# Tuning a nanobody against a RelE/ParE toxin

The target, a bacterial RelE/ParE family toxin from a type II toxin-antitoxin system: MPPRPLQITAFTRPNSKFAKMVRRLPSRMQRELERVIDELCAGELAPGRNLERLRIGDNFYSVRLNRNFRFVFSILDDGIGWAIAVGPHDTAYEVAERSQQ

The starting nanobody: QVQLVESGGGLVQAGGTLKLSCAASGSISTFNRMAWYRQAPGKQRELVASISILDRTDYADSVKGRFTISKDNAENTLYLRMNSLKPEDTAVYYCKARQASNRRTYEYWGQGTQVTVSS

Modelled complex:
Amino acid sequence: MPPRPLQITAFTRPNSKFAKMVRRLPSRMQRELERVIDELCAGELAPGRNLERLRIGDNFYSVRLNRNFRFVFSILDDGIGWAIAVGPHDTAYEVAERSQQ
Amino acid sequence: QVQLVESGGGLVQAGGTLKLSCAASGSISTFNRMAWYRQAPGKQRELVASISILDRTDYADSVKGRFTISKDNAENTLYLRMNSLKPEDTAVYYCKARQASNRRTYEYWGQGTQVTVSS
């Protein structure tokens, strides 16, 4: 049986650490992140996003911006998405792991 | 049902400055995108500037360098600061907000505010 769809009502405004990560992205990836956030809130992920629940943290998820870039976020009890990390694959997961310390 | 109300329009001489405000009846912190559009008489409504939830801004080429979009989440207000105004900027300016929530997409429009730039 397929799992229940991910329910996200909205994302919170990013904190300063996440905002810095966004500013370091190529402009094309910044626009792709905006699309992914829209897709997540609408419940209509484009093909190839490869939504995964991560073993680290509680309710941590990742999606692909493209082949090389990942967006890591969590979902709070009220369905609010909380942005954690964005960047190249290994960097995004490393940042997410350190947020648990 | 969010309501958007624009203000700050008026008559200004070419080269002047105006600051438009768009007050929302609810929180704007979770809106995916907000924008200013304008419509001159006999023309189609066109995008002027937009700002995303990530605070990324985009501008029409005709206003780039002269206009600045911003928002204040605490006051639930979107702004457009317009410098170096030209007669070609004469139009009704509309505030738009887009919210994707609960598997639906909502668009809200204000009623518009008139900007008239005289030579």
């Amino acid at each position: 049986m397929p799992p229940r769809p991910l329910q996200i009502t909205a994302f919170t405004r990013p904190n300063s650490k996440f905002a810095k990560m966004v500013r370091r992205l190529p402009s094309r990836m910044q626009r792709e992140l905006e699309r992914v956030i829209d897709e997540l809130c609408a419940g209509e992920l484009a093909p190839g996003r490869n939504l995964e629940r991560l073993r680290i943290g509680d309710n941590f998820y990742s999606v692909r911006l493209n082949r090389n870039f990942r967006f890591v976020f969590s979902i709070l009890d009220d369905g609010i998405g909380w942005a954690i990390a964005v960047g190249p694959h290994d960097t995004a997961y490393e940042v997410a792991e350190r947020s648990q310390q | 049902q969010v309501q958007l109300v624009e203000s700050g329009g008026g008559l200004v001489q070419a080269g002047g400055t105006l600051k438009l405000s768009c007050a929302a009846s609810g929180s704007i912190s979770t809106f995916n995108r907000m924008a200013w559009y304008r419509q001159a008489p006999g023309k189609q409504r066109e995008l002027v500037a937009s700002i995303s939830i990530l605070d990324r801004t985009d501008y029409a080429d005709s206003v780039k360098g002269r206009f600045t979009i911003s928002k204040d989440n605490a006051e639930n207000t979107l702004y457009l600061r317009m410098n170096s105004l030209k007669p070609e900027d004469t139009a009704v300016y509309y505030c738009k907000a887009r919210q994707a929530s609960n598997r639906r997409t909502y668009e809200y429009w204000g009623q518009g505010t008139q900007v008239t730039v005289s030579s």

The site spans a target loop, Thr9 to Pro14, and a helical surface including Val22 and the stretch from Gln30 to Ala42. Numbering is sequential along each chain, with no antibody scheme. Mutated residues always belong to the nanobody, and the partners they touch to the target.

All structures here are computed, and every binding verdict is a prediction from the modeled interface, not a measurement. Each candidate is built on, and compared with, the current lead, initially the starting nanobody.

## CDR1 and CDR3 beside the target loop

Candidate 1: what happens with Ser29 to Ala and Thr30 to Ser, where Ser29 grazes Phe11 and Arg13 and Thr30 rests on Ala10?

Prediction: Affinity is lower, and no reliable pose emerges. Losing the threonine methyl may loosen the packing.

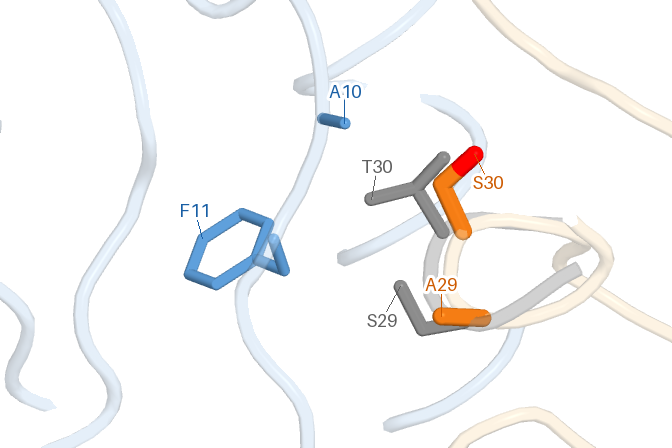
Ser29 to Ala and Thr30 to Ser near target Ala10 and Phe11, with old side chains gray, new ones orange and target residues blue. Each close-up shows one of several predicted models, with close polar atoms joined by dashes; the text counts only contacts that most of the models share.

Candidate 2: Asn102 brushes Ile8, Thr9 and Cys41, while Arg103 lies against Gly43 and hydrogen-bonds to its backbone. What about Asn102 to Ser with Arg103 to Asp?

Prediction: A loss, with the placement uncertain. Aspartate lacks arginine's reach and hydrogen-bond donors, which may matter.

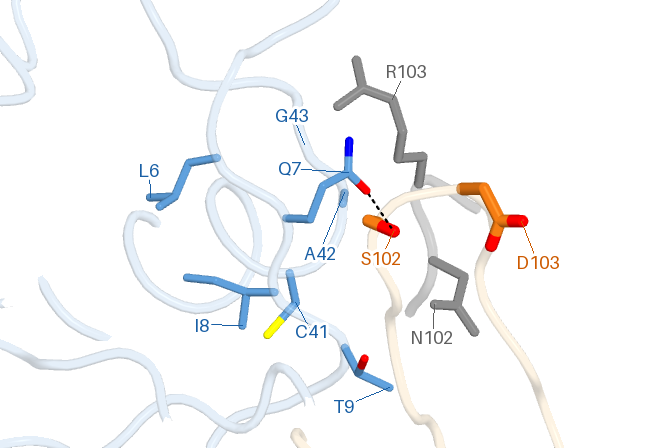
Asn102 to Ser and Arg103 to Asp near target Thr9, Cys41 and Gly43.

## CDR2, the helical face and its neighbors

Candidate 3: Leu54 packs against Leu33, Glu34 and Ile37, and Asp58 has no lasting contact. How do Leu54 to Ile and Asp58 to Glu fare?

Prediction: Affinity is higher, making this the current lead. Ile54 touches Val22, Gln30, Leu33 and Glu34, and nanobody Ser29 gains a backbone hydrogen bond with target Arg13. Glu58 stays unengaged, so isoleucine's branched shape is the likelier cause.

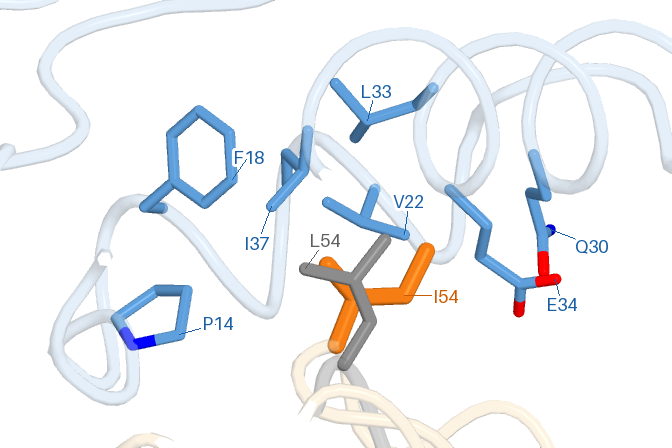
Leu54 to Ile among target Val22, Gln30, Leu33, Glu34 and Ile37.

Candidate 4: Thr30 touches Ala10, Asp55 now has no steady partner, and Ser101 hydrogen-bonds to the Thr9 backbone. What follows from Thr30 to Ile, Asp55 to Ser and Ser101 to Phe?

Prediction: Little change, so the lead stays. Ile30 keeps Ala10, Ser55 remains free and Phe101 leans on Thr9. New packing may offset the hydrogen bonds lost at Thr9 and Arg13.

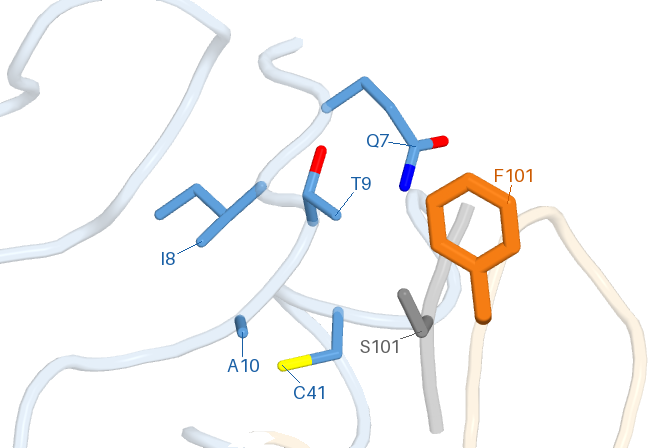
Ser101 to Phe beside target Thr9 and Ala10.

Candidate 5: Arg56 lies along Gln30 and the like-charged Arg31 and forms a salt bridge with Glu34, while Arg98 pairs with Asp38. What do Arg56 to Lys and Arg98 to Tyr do?

Prediction: Affinity is about level, and neither is kept. Lys56 preserves the packing and hydrogen-bonds to target Ser27. Tyr98 hardly reaches Asp38, but nanobody Arg33 switches there from Glu34, perhaps compensating.

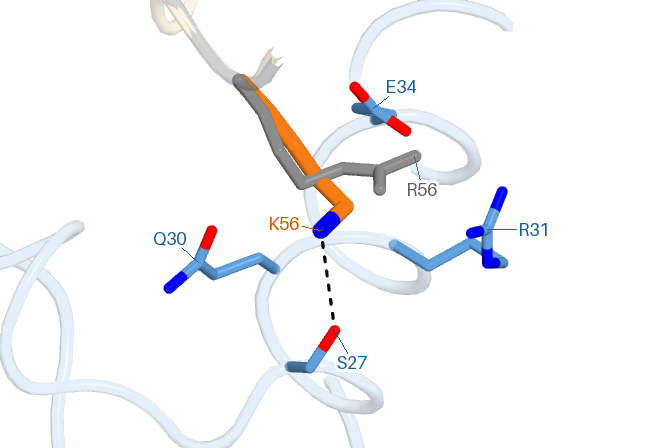
Arg56 to Lys near target Ser27, Gln30, Arg31 and Glu34.

Candidate 6: with Ile54 in the patch around Val22 and Leu33, Asp55 unpartnered and Arg98 on Asp38, what comes of Ile54 to Leu, Asp55 to Arg and Arg98 to Ser?

Prediction: A large loss, without a dependable pose. Leucine may fit less well, and Arg55 could repel target Arg13.

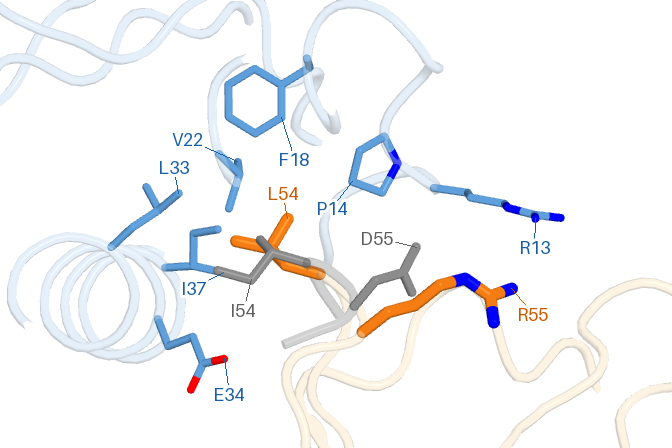
Ile54 to Leu and Asp55 to Arg near target Arg13, Val22 and Leu33.

Candidate 7: Thr30 sits on Ala10 and Arg56 bridges to Glu34. What if Thr30 goes to Ser and Arg56 to Tyr?

Prediction: Affinity is much lower, and the complex is unresolved. Tyrosine gives up the positive charge that lysine kept, though Ser30 also features in an earlier loss.

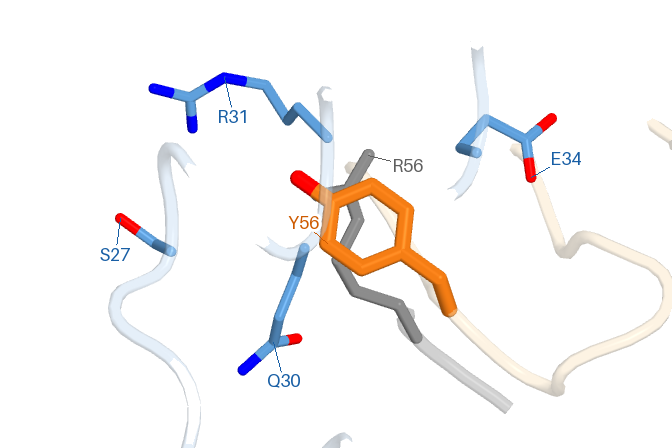
Arg56 to Tyr near target Gln30, Arg31 and Glu34.

Candidate 8: Asn32 hydrogen-bonds to Asp38, Ile54 packs by Val22, and Ser101 bonds to Thr9. How about Asn32 to Tyr, Ile54 to Leu and Ser101 to Pro?

Prediction: A steep loss, leaving no trustworthy pose. Three contacts are disturbed together, so the blame cannot be assigned.

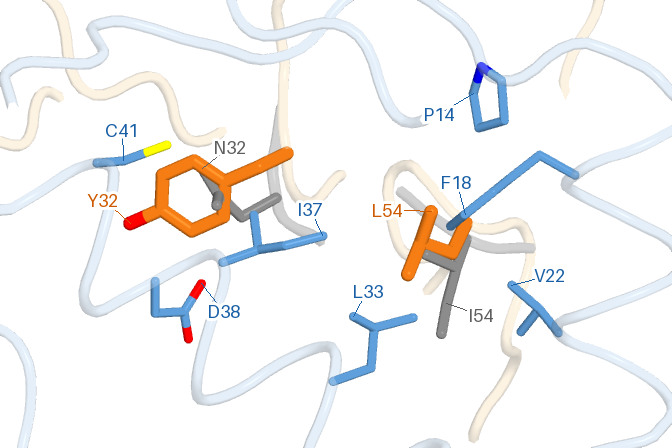
Asn32 to Tyr and Ile54 to Leu near target Leu33, Ile37 and Asp38.

Candidate 9: Asn32 and Arg56 engage Asp38 and Glu34, respectively. What is the effect of Asn32 to Thr and Arg56 to Ser?

Prediction: Much lower affinity, with no clear placement. The shorter side chains probably struggle to reach those acids.

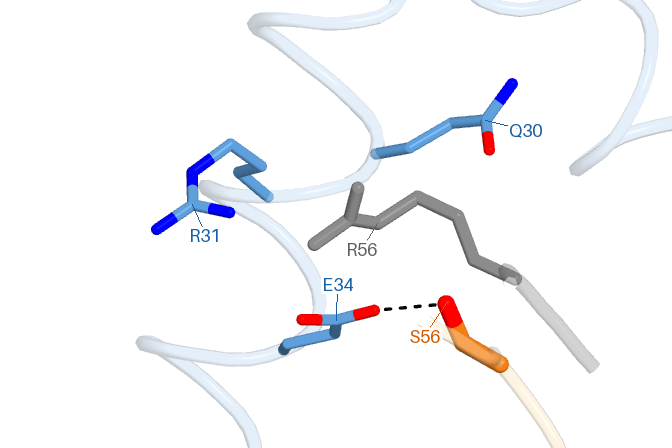
Arg56 to Ser near target Gln30, Arg31 and Glu34.

## CDR3 at the end of the helix

Candidate 10: Ser101 and Asn102 both hydrogen-bond to the Thr9 backbone. Where do Ser101 to Thr and Asn102 to Pro lead?

Prediction: To a large loss and an uncertain pose. Proline has no backbone NH, and a branched neighbor might further restrict this loop.

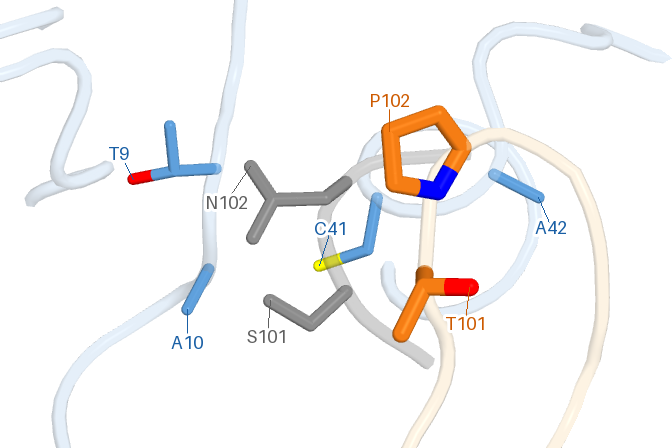
Ser101 to Thr and Asn102 to Pro, overlaid on the earlier pose near target Thr9 and Cys41.

Candidate 11: Ser29 makes a backbone bond with Arg13, and Ala100 only skims Thr9, Asp38 and Cys41. What about Ser29 to Ala and Ala100 to Val?

Prediction: A large gain, and a new current lead. Ala29 keeps the bond, which needs no side chain, while Val100 packs against Cys41 and Ala42. Valine's extra methyls plausibly fill spare room, though neither mutation is tested alone.

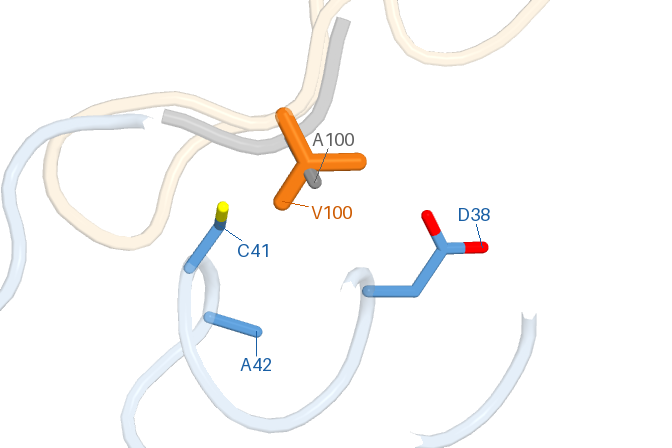
Ala100 to Val beside target Asp38, Cys41 and Ala42.

## CDR1 and CDR2 between loop and helix

Candidate 12: Thr30 now touches Ala10, Phe11 and Thr12, and Ile54 still reaches Val22. How do Thr30 to Ile and Ile54 to Leu compare?

Prediction: Affinity is far lower. Ile30 touches only Ala10, Leu54 trades Val22 and Gln30 for Ile37, and the backbone bond to target Arg13 disappears. Since Ile30 was tolerated in candidate 4, leucine is the stronger suspect.

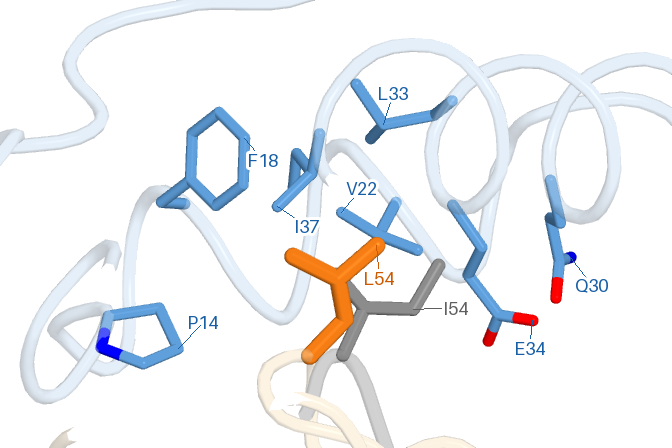
Ile54 to Leu among target Val22, Gln30, Leu33 and Ile37.

Candidate 13: given Ala29's backbone bond to Arg13 and Arg33's salt bridge with Glu34, what do Ala29 to Tyr and Arg33 to His bring?

Prediction: A loss. Tyr29 settles against Thr9, Ala10 and Ile80, His33 finds no steady partner, and nanobody Thr30 and Ser101 lose contacts with the target loop. The bulky ring may displace CDR1.

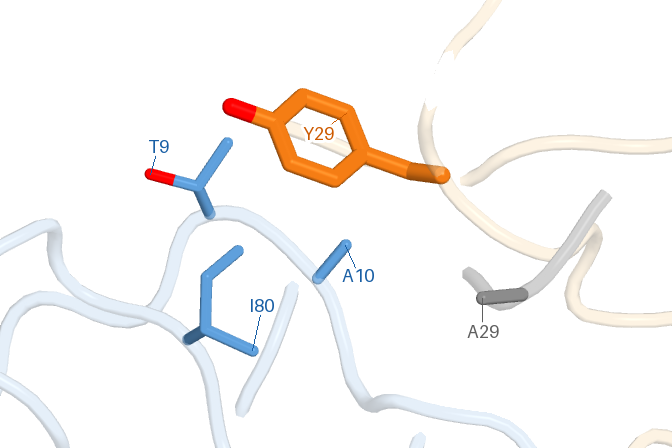
Ala29 to Tyr near target Thr9, Ala10 and Ile80, with the old nanobody overlaid on the new pose.

Candidate 14: Ser52 hydrogen-bonds to Glu34, Ile53 contacts Phe11, Arg13 and Ile37, and Ile54 lies by Val22. What happens with Ser52 to Gly, Ile53 to Val and Ile54 to Leu?

Prediction: Affinity falls sharply. Gly52 loses the hydrogen bond, Val53 retains only Ile37, and Leu54 shifts toward Pro14 and Phe18. A new salt bridge from nanobody Asp55 to target Arg13 apparently cannot compensate.

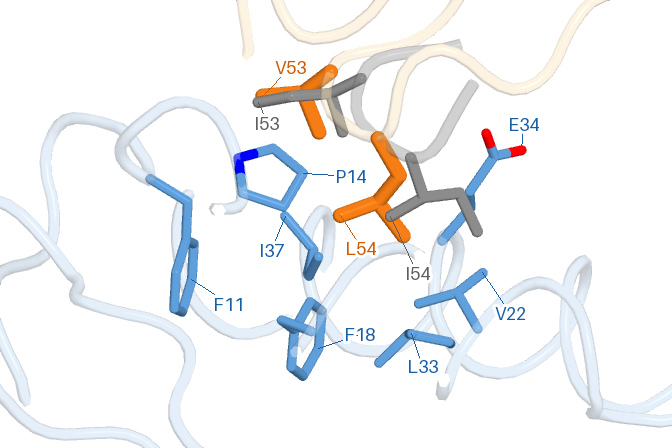
Ile53 to Val and Ile54 to Leu near target Phe11, Pro14, Phe18 and Ile37.

## Around Glu34, Asp38 and Cys41

Candidate 15: Ala29 bonds to Arg13, Val100 covers Cys41 and Ala42, and Ser101 bonds to Thr9. What about Ala29 to Ser, Val100 to Ala and Ser101 to Pro?

Prediction: A heavy loss, with no convincing pose. This undoes candidate 11 and adds a proline that may distort CDR3.

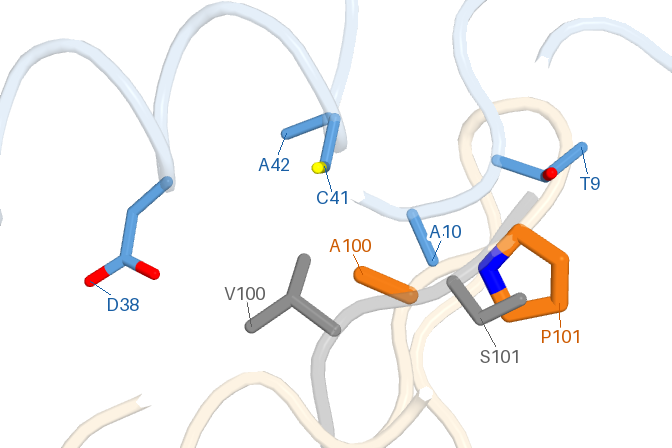
Val100 to Ala and Ser101 to Pro near target Thr9, Cys41 and Ala42.

Candidate 16: Asn32 and Arg98 both engage Asp38, while Arg103 touches Ala42 and makes a backbone bond with Cys41. How do Asn32 to Lys, Arg98 to Ile and Arg103 to His perform?

Prediction: Affinity is much lower and the placement unclear. Changing both partners of Asp38 at once may be too disruptive.

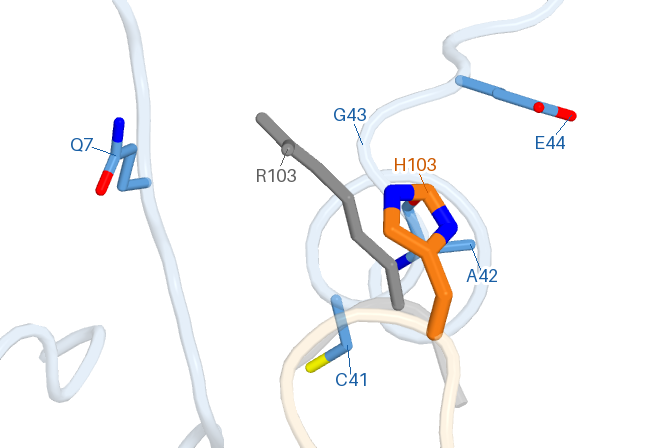
Arg103 to His near target Cys41, Ala42 and Glu44.

Candidate 17: Arg56 pairs with Glu34, and Asn102 bonds to Thr9 through its backbone. What results from Arg56 to His and Asn102 to Leu?

Prediction: A large loss. His56 touches Gln30 and hydrogen-bonds to Glu34, Leu102's backbone bonds to Cys41 instead, and CDR1 loses contacts with target Phe11 and Arg13. Mostly neutral histidine is probably a poor substitute for a long cation.

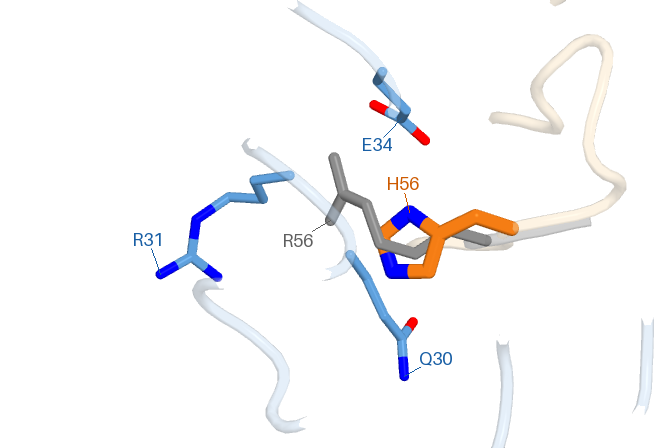
Arg56 to His near target Gln30, Arg31 and Glu34.

Candidate 18: Asp55 is unpartnered, Arg98 bridges to Asp38, and Asn102 bonds to Thr9. What about Asp55 to Gly, Arg98 to Glu and Asn102 to Pro?

Prediction: Affinity is higher, and this becomes the current lead. Gly55 and Glu98 make no steady contact, while Pro102 packs on Ala42. Nanobody Arg33 moves from Glu34 to Asp38, which Val100 now touches too, although CDR1 loses its Phe11 and Arg13 contacts. The contacts do not fully explain the gain, but Pro102's different fate in candidate 10 suggests that its neighbors matter.

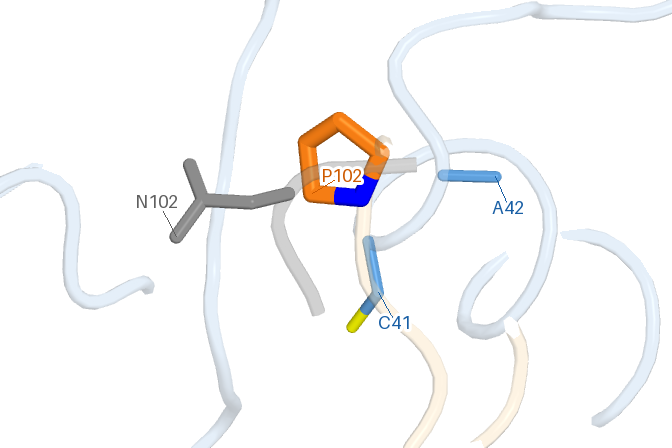
Asn102 to Pro beside target Cys41 and Ala42, with the old nanobody overlaid on the new pose.

Candidate 19: Asn32 bonds to Asp38, Ile53 packs on Phe11 and Ile37, and Ile54 contacts Val22, Gln30, Leu33 and Glu34. What follows from Asn32 to Gly, Ile53 to Val and Ile54 to Glu?

Prediction: Far lower affinity, and no credible pose. Glutamate would put a negative charge in a greasy patch beside target Glu34, a likely penalty on top of two trimmed side chains.

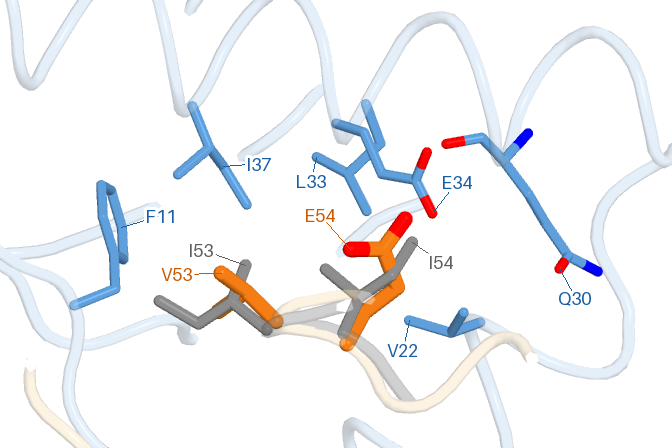
Ile53 to Val and Ile54 to Glu, overlaid on the earlier pose near target Phe11, Leu33 and Glu34.

## The whole interface

The best design is candidate 18, with a confidently modeled interface and much higher predicted affinity than the start: QVQLVESGGGLVQAGGTLKLSCAASGSIATFNRMAWYRQAPGKQRELVASISIIGRTEYADSVKGRFTISKDNAENTLYLRMNSLKPEDTAVYYCKAEQVSPRRTYEYWGQGTQVTVSS

It carries Ala29, Ile54, Gly55, Glu58, Glu98, Val100 and Pro102.

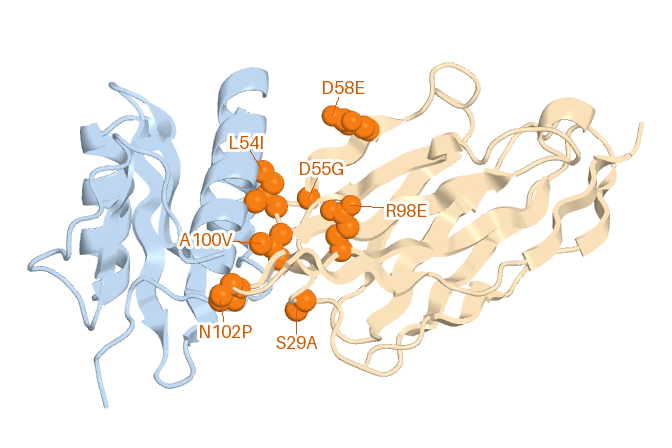
The final complex, with the target pale blue, the nanobody pale orange and side chains that differ from the start as orange spheres.

The predictions favor branched hydrophobic side chains at three nanobody positions: Ile53 against target Phe11 and Ile37, Ile54 against Val22 and Leu33, and Val100 against Cys41 and Ala42. For the target's acids, they favor Ser52 and a long cation at 56 by Glu34, and Asn32 and Arg33 by Asp38. Arg98 appears replaceable when Arg33 takes over its partner.

Because mutations come in groups, the warnings are inferences. The predictions argue against leucine or glutamate at 54, uncharged residues at 56, replacing Asn32, serine at 30, a bulky ring at 29 and proline at 101.